# Shaping a nanobody against an ankyrin repeat protein

A methionine juts from a helix of our target, an ankyrin repeat protein from Bdelloidea, offering its flexible, greasy side chain to a binder. Ours is a 121-residue nanobody, which meets the target with its framework and three binding loops, CDR1 to CDR3.

Target sequence: MIFDQHQFAYRLFNIIQSNGDIYEIKKLLLKISQINLNYLKYDGQSLVHLCCLYNRLDLLKLFVEYGNCDLFISNRDGWLPLHIAIYLGYMDIVYYLIQSMKSY

Starting nanobody: QVQLVESGGGLVQAGGSLRLSCTASGYTSGIIFMAWYRQAPGKERELVAAIVDDGATVYADSVKGRFTISRDNTKNTVSLQMDSLKPEDTAVYYCNAYTLDRGIRKLDEFWGQGTQVTVSS

Modelled complex:
Amino acid sequence: MIFDQHQFAYRLFNIIQSNGDIYEIKKLLLKISQINLNYLKYDGQSLVHLCCLYNRLDLLKLFVEYGNCDLFISNRDGWLPLHIAIYLGYMDIVYYLIQSMKSY
Amino acid sequence: QVQLVESGGGLVQAGGSLRLSCTASGYTSGIIFMAWYRQAPGKERELVAAIVDDGATVYADSVKGRFTISRDNTKNTVSLQMDSLKPEDTAVYYCNAYTLDRGIRKLDEFWGQGTQVTVSS
């Protein structure tokens, strides 16, 4: 089976942006255990930036805790995921990010 | 060492106003985020308001429209203007700051001693 990283990334981004089911992402991640998710970008945003942008704390936890996603990465505008969560007023995400970044 | 010095707490009648102030010292290379938390008796500490280094702010729903956070970056001072105070705002208010060391990718957390705000009916 030929793995298509672009198709995989497209599916992840679509699930995040479309209020998709976390179990779809869990299934995708089980099939591909060796991908560095930090290299996947949509319009300059990492997966964790997108989770903050679309208010998906459940997916954010999944990517951080099982996906080794980096919370100290800046997007094209120089923003951390934390900056997005604060700007959009998502207090539960802000709290999670602070606790996760302190533990790093 | 970053140190946070708070002032402005006290007793006020419902409907009144208070202004809390917090000054960070210790000459860190970058405080990226300052916030006020509060803790009422028997409750967990909760985030009230926060301000990031680019000026964006966030507020808990219970204080939106009544509280205003502001920051003077030249003195690393954050203030919380609290208007239209209610007895439910009674709590110990804590100043909080975070520094980011980009070289080692570490976020450090610092807290003030807390200042009591009491709103009587």

All structures and binding outcomes here are computer predictions, not measurements. Each trial mutates the best design so far, called the parent. Mutated positions always belong to the nanobody, and the partners they touch to the target. Numbering is sequential along each chain, without an antibody scheme.

## 1. A56Y+L100Y

A56 in CDR2 grazes target Y87, while L100 in CDR3 rests against F72. How does predicted affinity change with A56Y+L100Y?

It falls sharply, and no reliable binding arrangement emerges. One or both tyrosines may be too bulky.

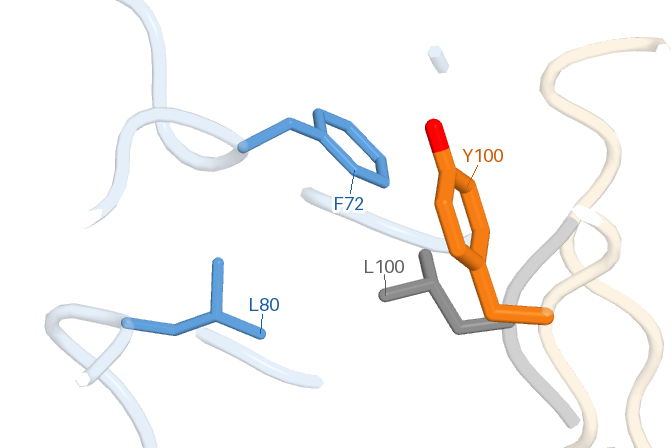
L100Y near target F72 and L80, overlaid on the parent's pose, with the old side chain gray, the new one orange and target residues blue. Throughout, dashed lines are the polar contacts of just the one model drawn; the discussion ignores those that don't recur across predictions.

## 2. D54E+Y98F

D54 in CDR2 hydrogen-bonds to target W79, and Y98 in CDR3 leans on target I98. Would D54E+Y98F make the complex more or less stable?

Less stable, in the prediction. The chemistry changes modestly, adding a methylene and removing a hydroxyl, but the pose is too uncertain to explain the loss.

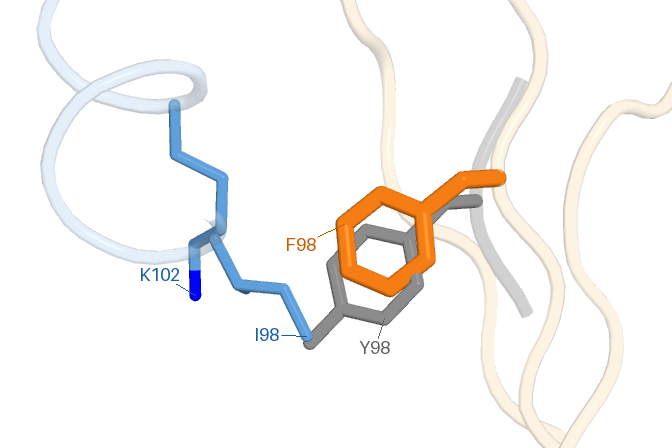
Y98F beside target I98 and K102.

## 3. V58F+E109Q

V58 in CDR2 contacts target I86 and that methionine, M91, while E109 in CDR3 forms a salt bridge with K102. Does V58F+E109Q favour or disfavour complex formation?

Formation is predicted to be strongly disfavoured, with no convincing pose. The ring may crowd the interface, neutral glutamine cannot keep the salt bridge, and either could matter.

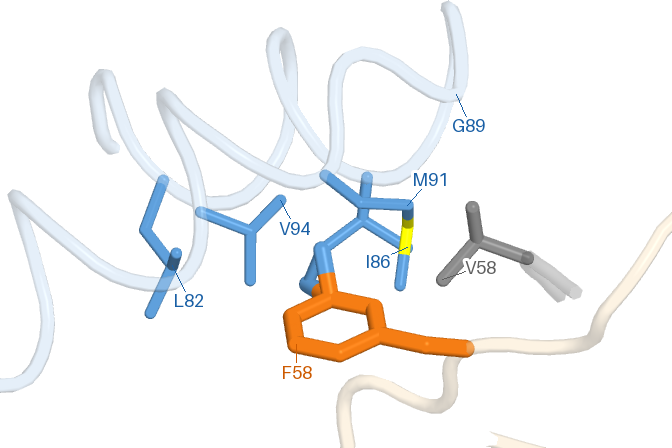
V58F among target I86, G89, M91 and V94.

## 4. V58L+Y98M

V58 still sits against target I86 and M91, and Y98 against target I98. Is V58L+Y98M affinity-enhancing, affinity-reducing or neutral?

It is predicted to enhance affinity and becomes the parent. L58 reaches G89, M91 and V94, while M98 keeps the I98 contact. These flexible, nonpolar side chains may fit the helical surface better, though their contributions cannot be separated.

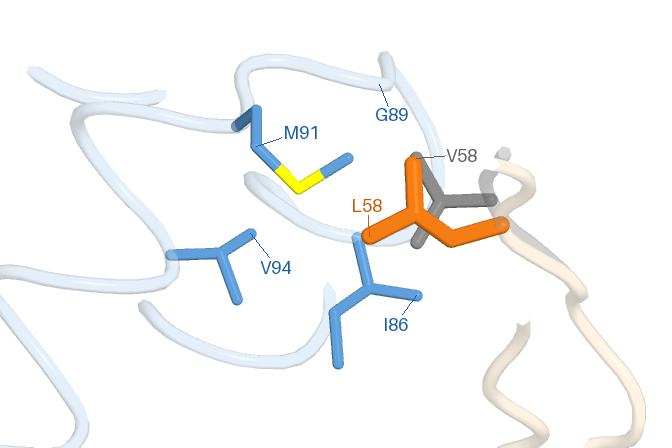
V58L with target I86, G89, M91 and V94.

## 5. I32V+A56S+R102V

I32 in CDR1 brushes target L80, and A56 now lies against Y87. R102 in CDR3 hydrogen-bonds to S74 and contacts L80. What does I32V+A56S+R102V do to affinity?

Predicted affinity drops steeply. V32 only skims H83, S56 skims I86 and Y87, and V102 skims F72. Looser packing across these positions is a plausible cause.

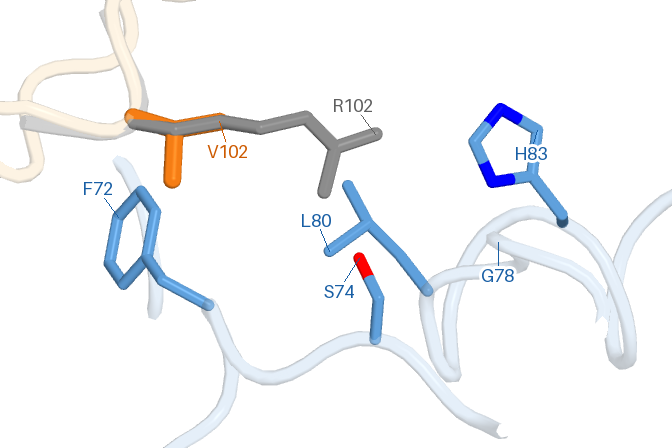
R102V near target F72, S74 and L80.

## 6. D53I+R102V

D53 in CDR2 hydrogen-bonds to target H83, and R102 engages S74 and L80. Is the complex more or less stable with D53I+R102V?

The modelled complex is more stable, and both mutations carry forward. V102 keeps the L80 contact, I53 just reaches I86, and the nanobody shifts. Its F33 moves from I86 to Y95, its framework Y37 gains a hydrogen bond to Y95, and its V52 picks up M91. Its L47 loses M91 and a backbone hydrogen bond with Y95. The benefit may come from this reseating more than from either new side chain's contacts.

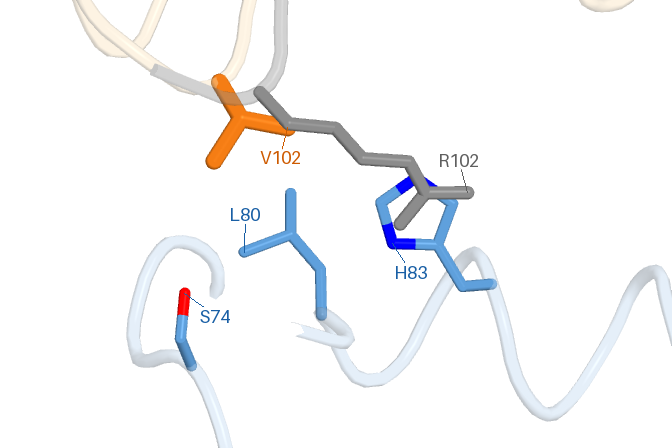
R102V with target S74, L80 and H83, the old binder overlaid on the new pose.

## 7. R105G+L107F

In CDR3, R105 forms a salt bridge with target D70, lies against F72 and hydrogen-bonds to its backbone. L107 nestles among I98, M101 and K102. Is association favoured or disfavoured by R105G+L107F?

It is heavily disfavoured in the prediction, and no dependable pose remains. Glycine removes the side chain covering F72 and may loosen the loop, although phenylalanine could contribute too.

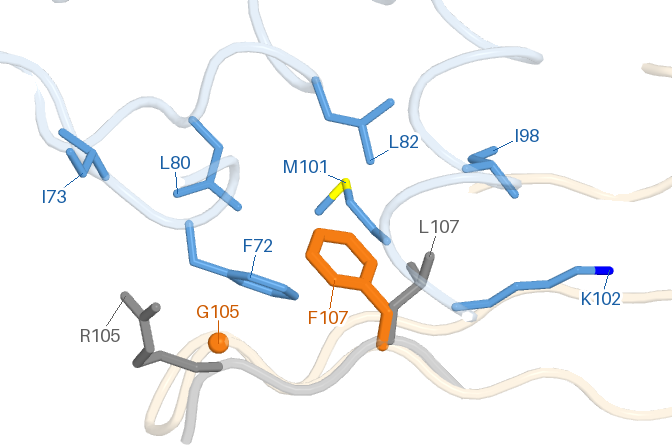
R105G+L107F overlaid on the parent's pose, near target F72, I98, M101 and K102.

## 8. A56M+L107E

A56 now contacts target M91, while L107 occupies the I98, M101 and K102 patch. Does A56M+L107E enhance affinity, reduce it or leave it alone?

It greatly reduces predicted affinity. The nanobody adopts a different pose, with M56 on H83 and E107 on Y95. A carboxylate probably suits leucine's largely greasy site poorly, and methionine may need more room than alanine leaves.

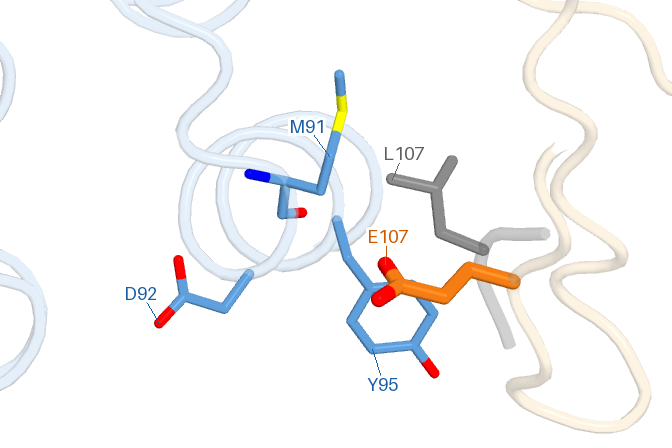
L107E near target M91, D92 and Y95, the old binder overlaid on the new pose.

## 9. I53F+L100Y+K106I

I53 grazes target I86, L100 now rests on L80 and H83, and K106 in CDR3 brushes F72. How does affinity respond to I53F+L100Y+K106I?

Computed affinity plunges, and the nanobody cannot be placed confidently. L100Y again accompanies a large loss, suggesting that its ring fits badly, but it is not tested alone.

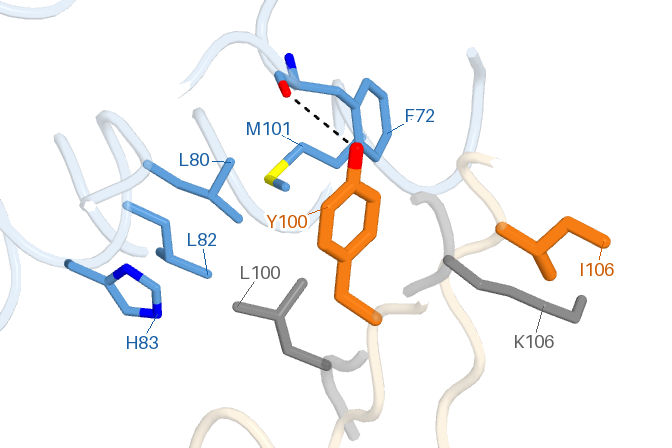
L100Y+K106I with target F72, L80 and H83.

## 10. D54T+L58K+K106T

D54 now lies against target I86, L58 against M91 and Y95, and K106 lightly against F72. Would D54T+L58K+K106T stabilise or destabilise the complex?

It is predicted to stabilise it, giving a new parent. T54 keeps its I86 packing and adds a hydrogen bond to that residue's backbone. K58 retains M91 and Y95 and gains a salt bridge with D92: lysine's hydrocarbon stem can pack while its tip pairs with an acid. T106 still only brushes F72, so the new polar contacts are the likelier explanation.

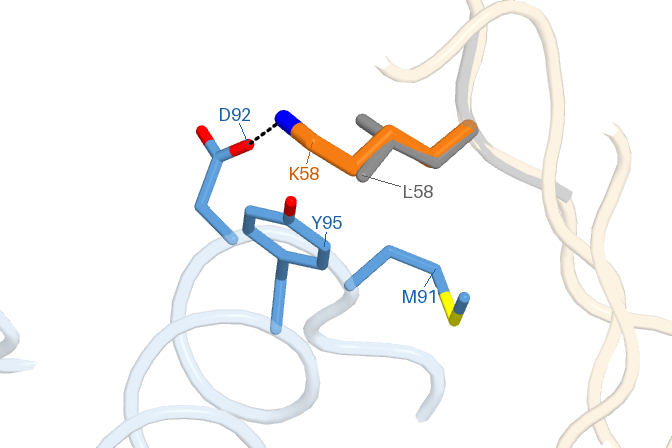
L58K beside target M91, D92 and Y95.

## 11. R105Y+L107F

R105 holds target D70 and F72, and L107 contacts I98, M101 and K102. Does R105Y+L107F favour or disfavour complex formation?

Neither: predicted binding is about the same, and the parent stays. Y105 loses the salt bridge and merely skims F72, while F107 keeps leucine's partners and adds F72. The extra packing may offset the lost arginine contacts.

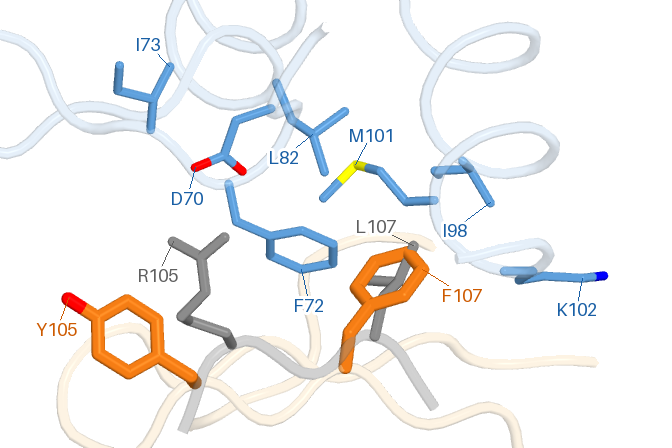
R105Y+L107F among target D70, F72, I98, M101 and K102.

## 12. A50L+T57V+V102A

A50 and T57 in CDR2 scarcely reach target M91, and V102 sits on L80. Is A50L+T57V+V102A enhancing, reducing or neutral for affinity?

It is computed to reduce affinity. L50 presses on M91, V57 remains marginal and A102 keeps L80. Elsewhere, nanobody I32 loses I86, and nanobody F33 and Y37 lose their Y95 interactions. Added bulk at position 50 may lever those contacts apart.

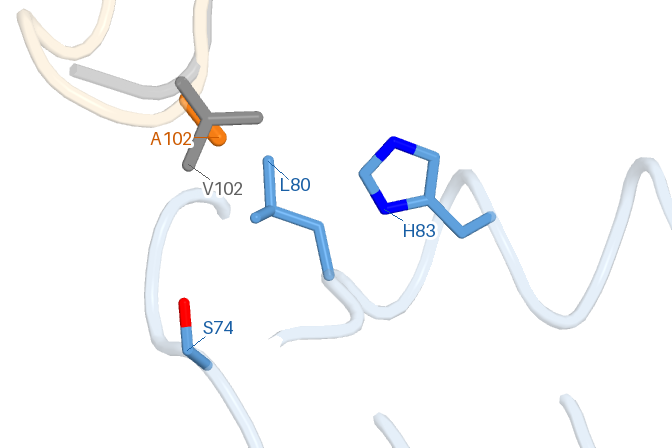
V102A near target S74, L80 and H83.

## 13. V52W+T57W

V52 in CDR2 fits against target I86 and M91, while T57 grazes M91. What happens to affinity with V52W+T57W?

Predicted affinity falls a long way, with no trustworthy pose. Tryptophan probably overfills valine's space, though either ring could be responsible.

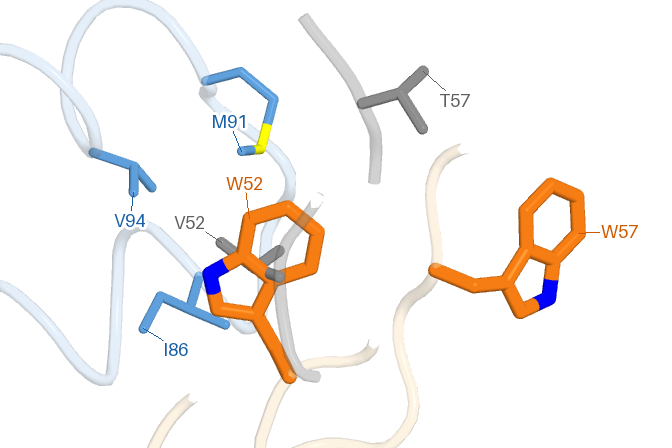
V52W+T57W with target I86, M91 and V94.

## 14. R105N+L107N

R105 spans target D70 and F72, and L107 covers I98, M101 and K102. Would the complex be more or less stable with R105N+L107N?

Far less stable, as modelled. N105 still contacts F72 but loses the salt bridge and backbone hydrogen bond. N107 only brushes F72, M101 and K102. Short polar side chains apparently offer too little packing in return.

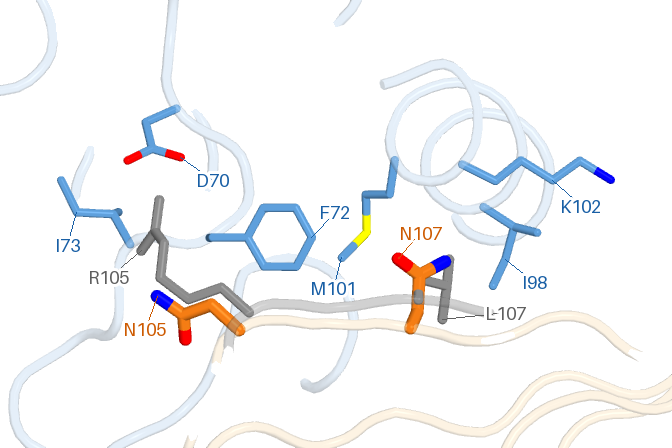
R105N+L107N near target D70, F72, M101 and K102.

## 15. T54G+L107P

T54 grips target I86 through packing and a hydrogen bond, while L107 meets I98, M101 and K102. Is binding favoured or disfavoured by T54G+L107P?

Binding is expected to be strongly disfavoured. G54 makes no consistent contact, and P107 retains only M101. Nanobody Y37 loses its bond to Y95, and V102 its packing with L80. Both mutations remove contacts and change backbone flexibility, which may unsettle the wider interface.

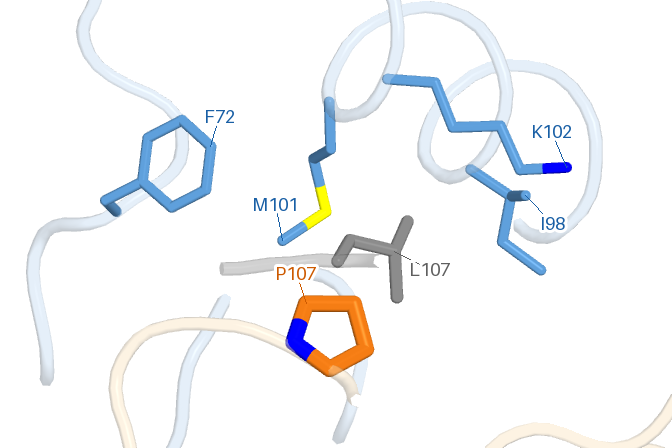
L107P beside target F72, I98, M101 and K102.

## 16. T57S+M98L+L100P

T57 skims target M91, M98 contacts I98 and K102, and L100 rests on L80 and H83. Does T57S+M98L+L100P enhance, reduce or preserve affinity?

It reduces predicted affinity. S57 and L98 keep the same partners, but P100 hardly reaches L80 and H83. Nanobody I32 and F33 gain packing with L82 and V94 respectively, while T54 loses its I86 packing. The hydrogen bonds from nanobody Y37 to Y95 and from R105 to F72 disappear. Proline may be distorting CDR3.

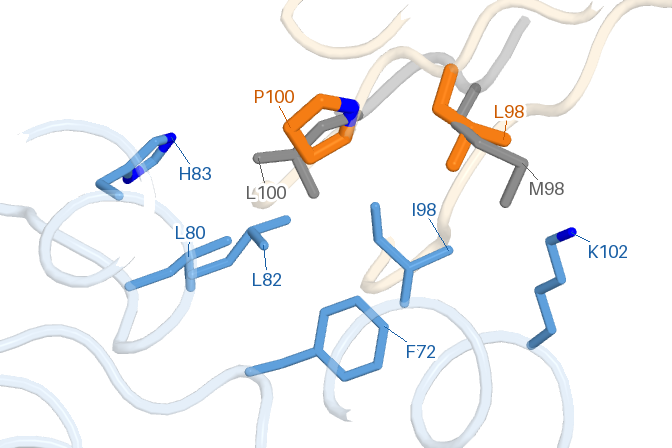
M98L+L100P with target L80, H83, I98 and K102.

## What this target wants

The best design comes from trial 10 and is predicted to bind far better than the start. It carries D53I+D54T+V58K+Y98M+R102V+K106T.

Final nanobody: QVQLVESGGGLVQAGGSLRLSCTASGYTSGIIFMAWYRQAPGKERELVAAIVITGATKYADSVKGRFTISRDNTKNTVSLQMDSLKPEDTAVYYCNAMTLDVGIRTLDEFWGQGTQVTVSS

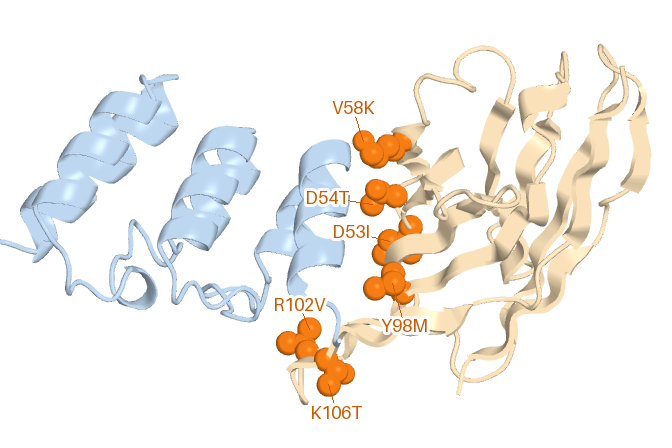
The final complex, with the target pale blue, the nanobody pale orange and side chains that differ from the start as orange spheres.

The predictions favour a broad nonpolar interface built mostly from moderately sized side chains. Nanobody I32, V52 and A56 cover the patch around target I86 and M91, while nanobody L100 and V102 cover L80. Nanobody M98 and L107 meet the helix bearing I98 and K102, and nanobody F33 and L47 rest against Y95.

Polar contacts complete the fit. Hydroxyl-bearing Y37 and T54 on the nanobody bond to target Y95 and the I86 backbone. Its K58, R105 and E109 pair with the opposite charges of target D92, D70 and K102, although the arginine is replaceable in the aromatic combination R105Y+L107F.

The predictions argue against large aromatics at nanobody positions 52, 56, 58 and 100, short side chains at 105, polar ones at 107, and proline at 100 or 107. Because every trial combines mutations, these are inferences about single positions. Overall, the favoured binder fills the greasy patches without crowding them and matches the charges alongside.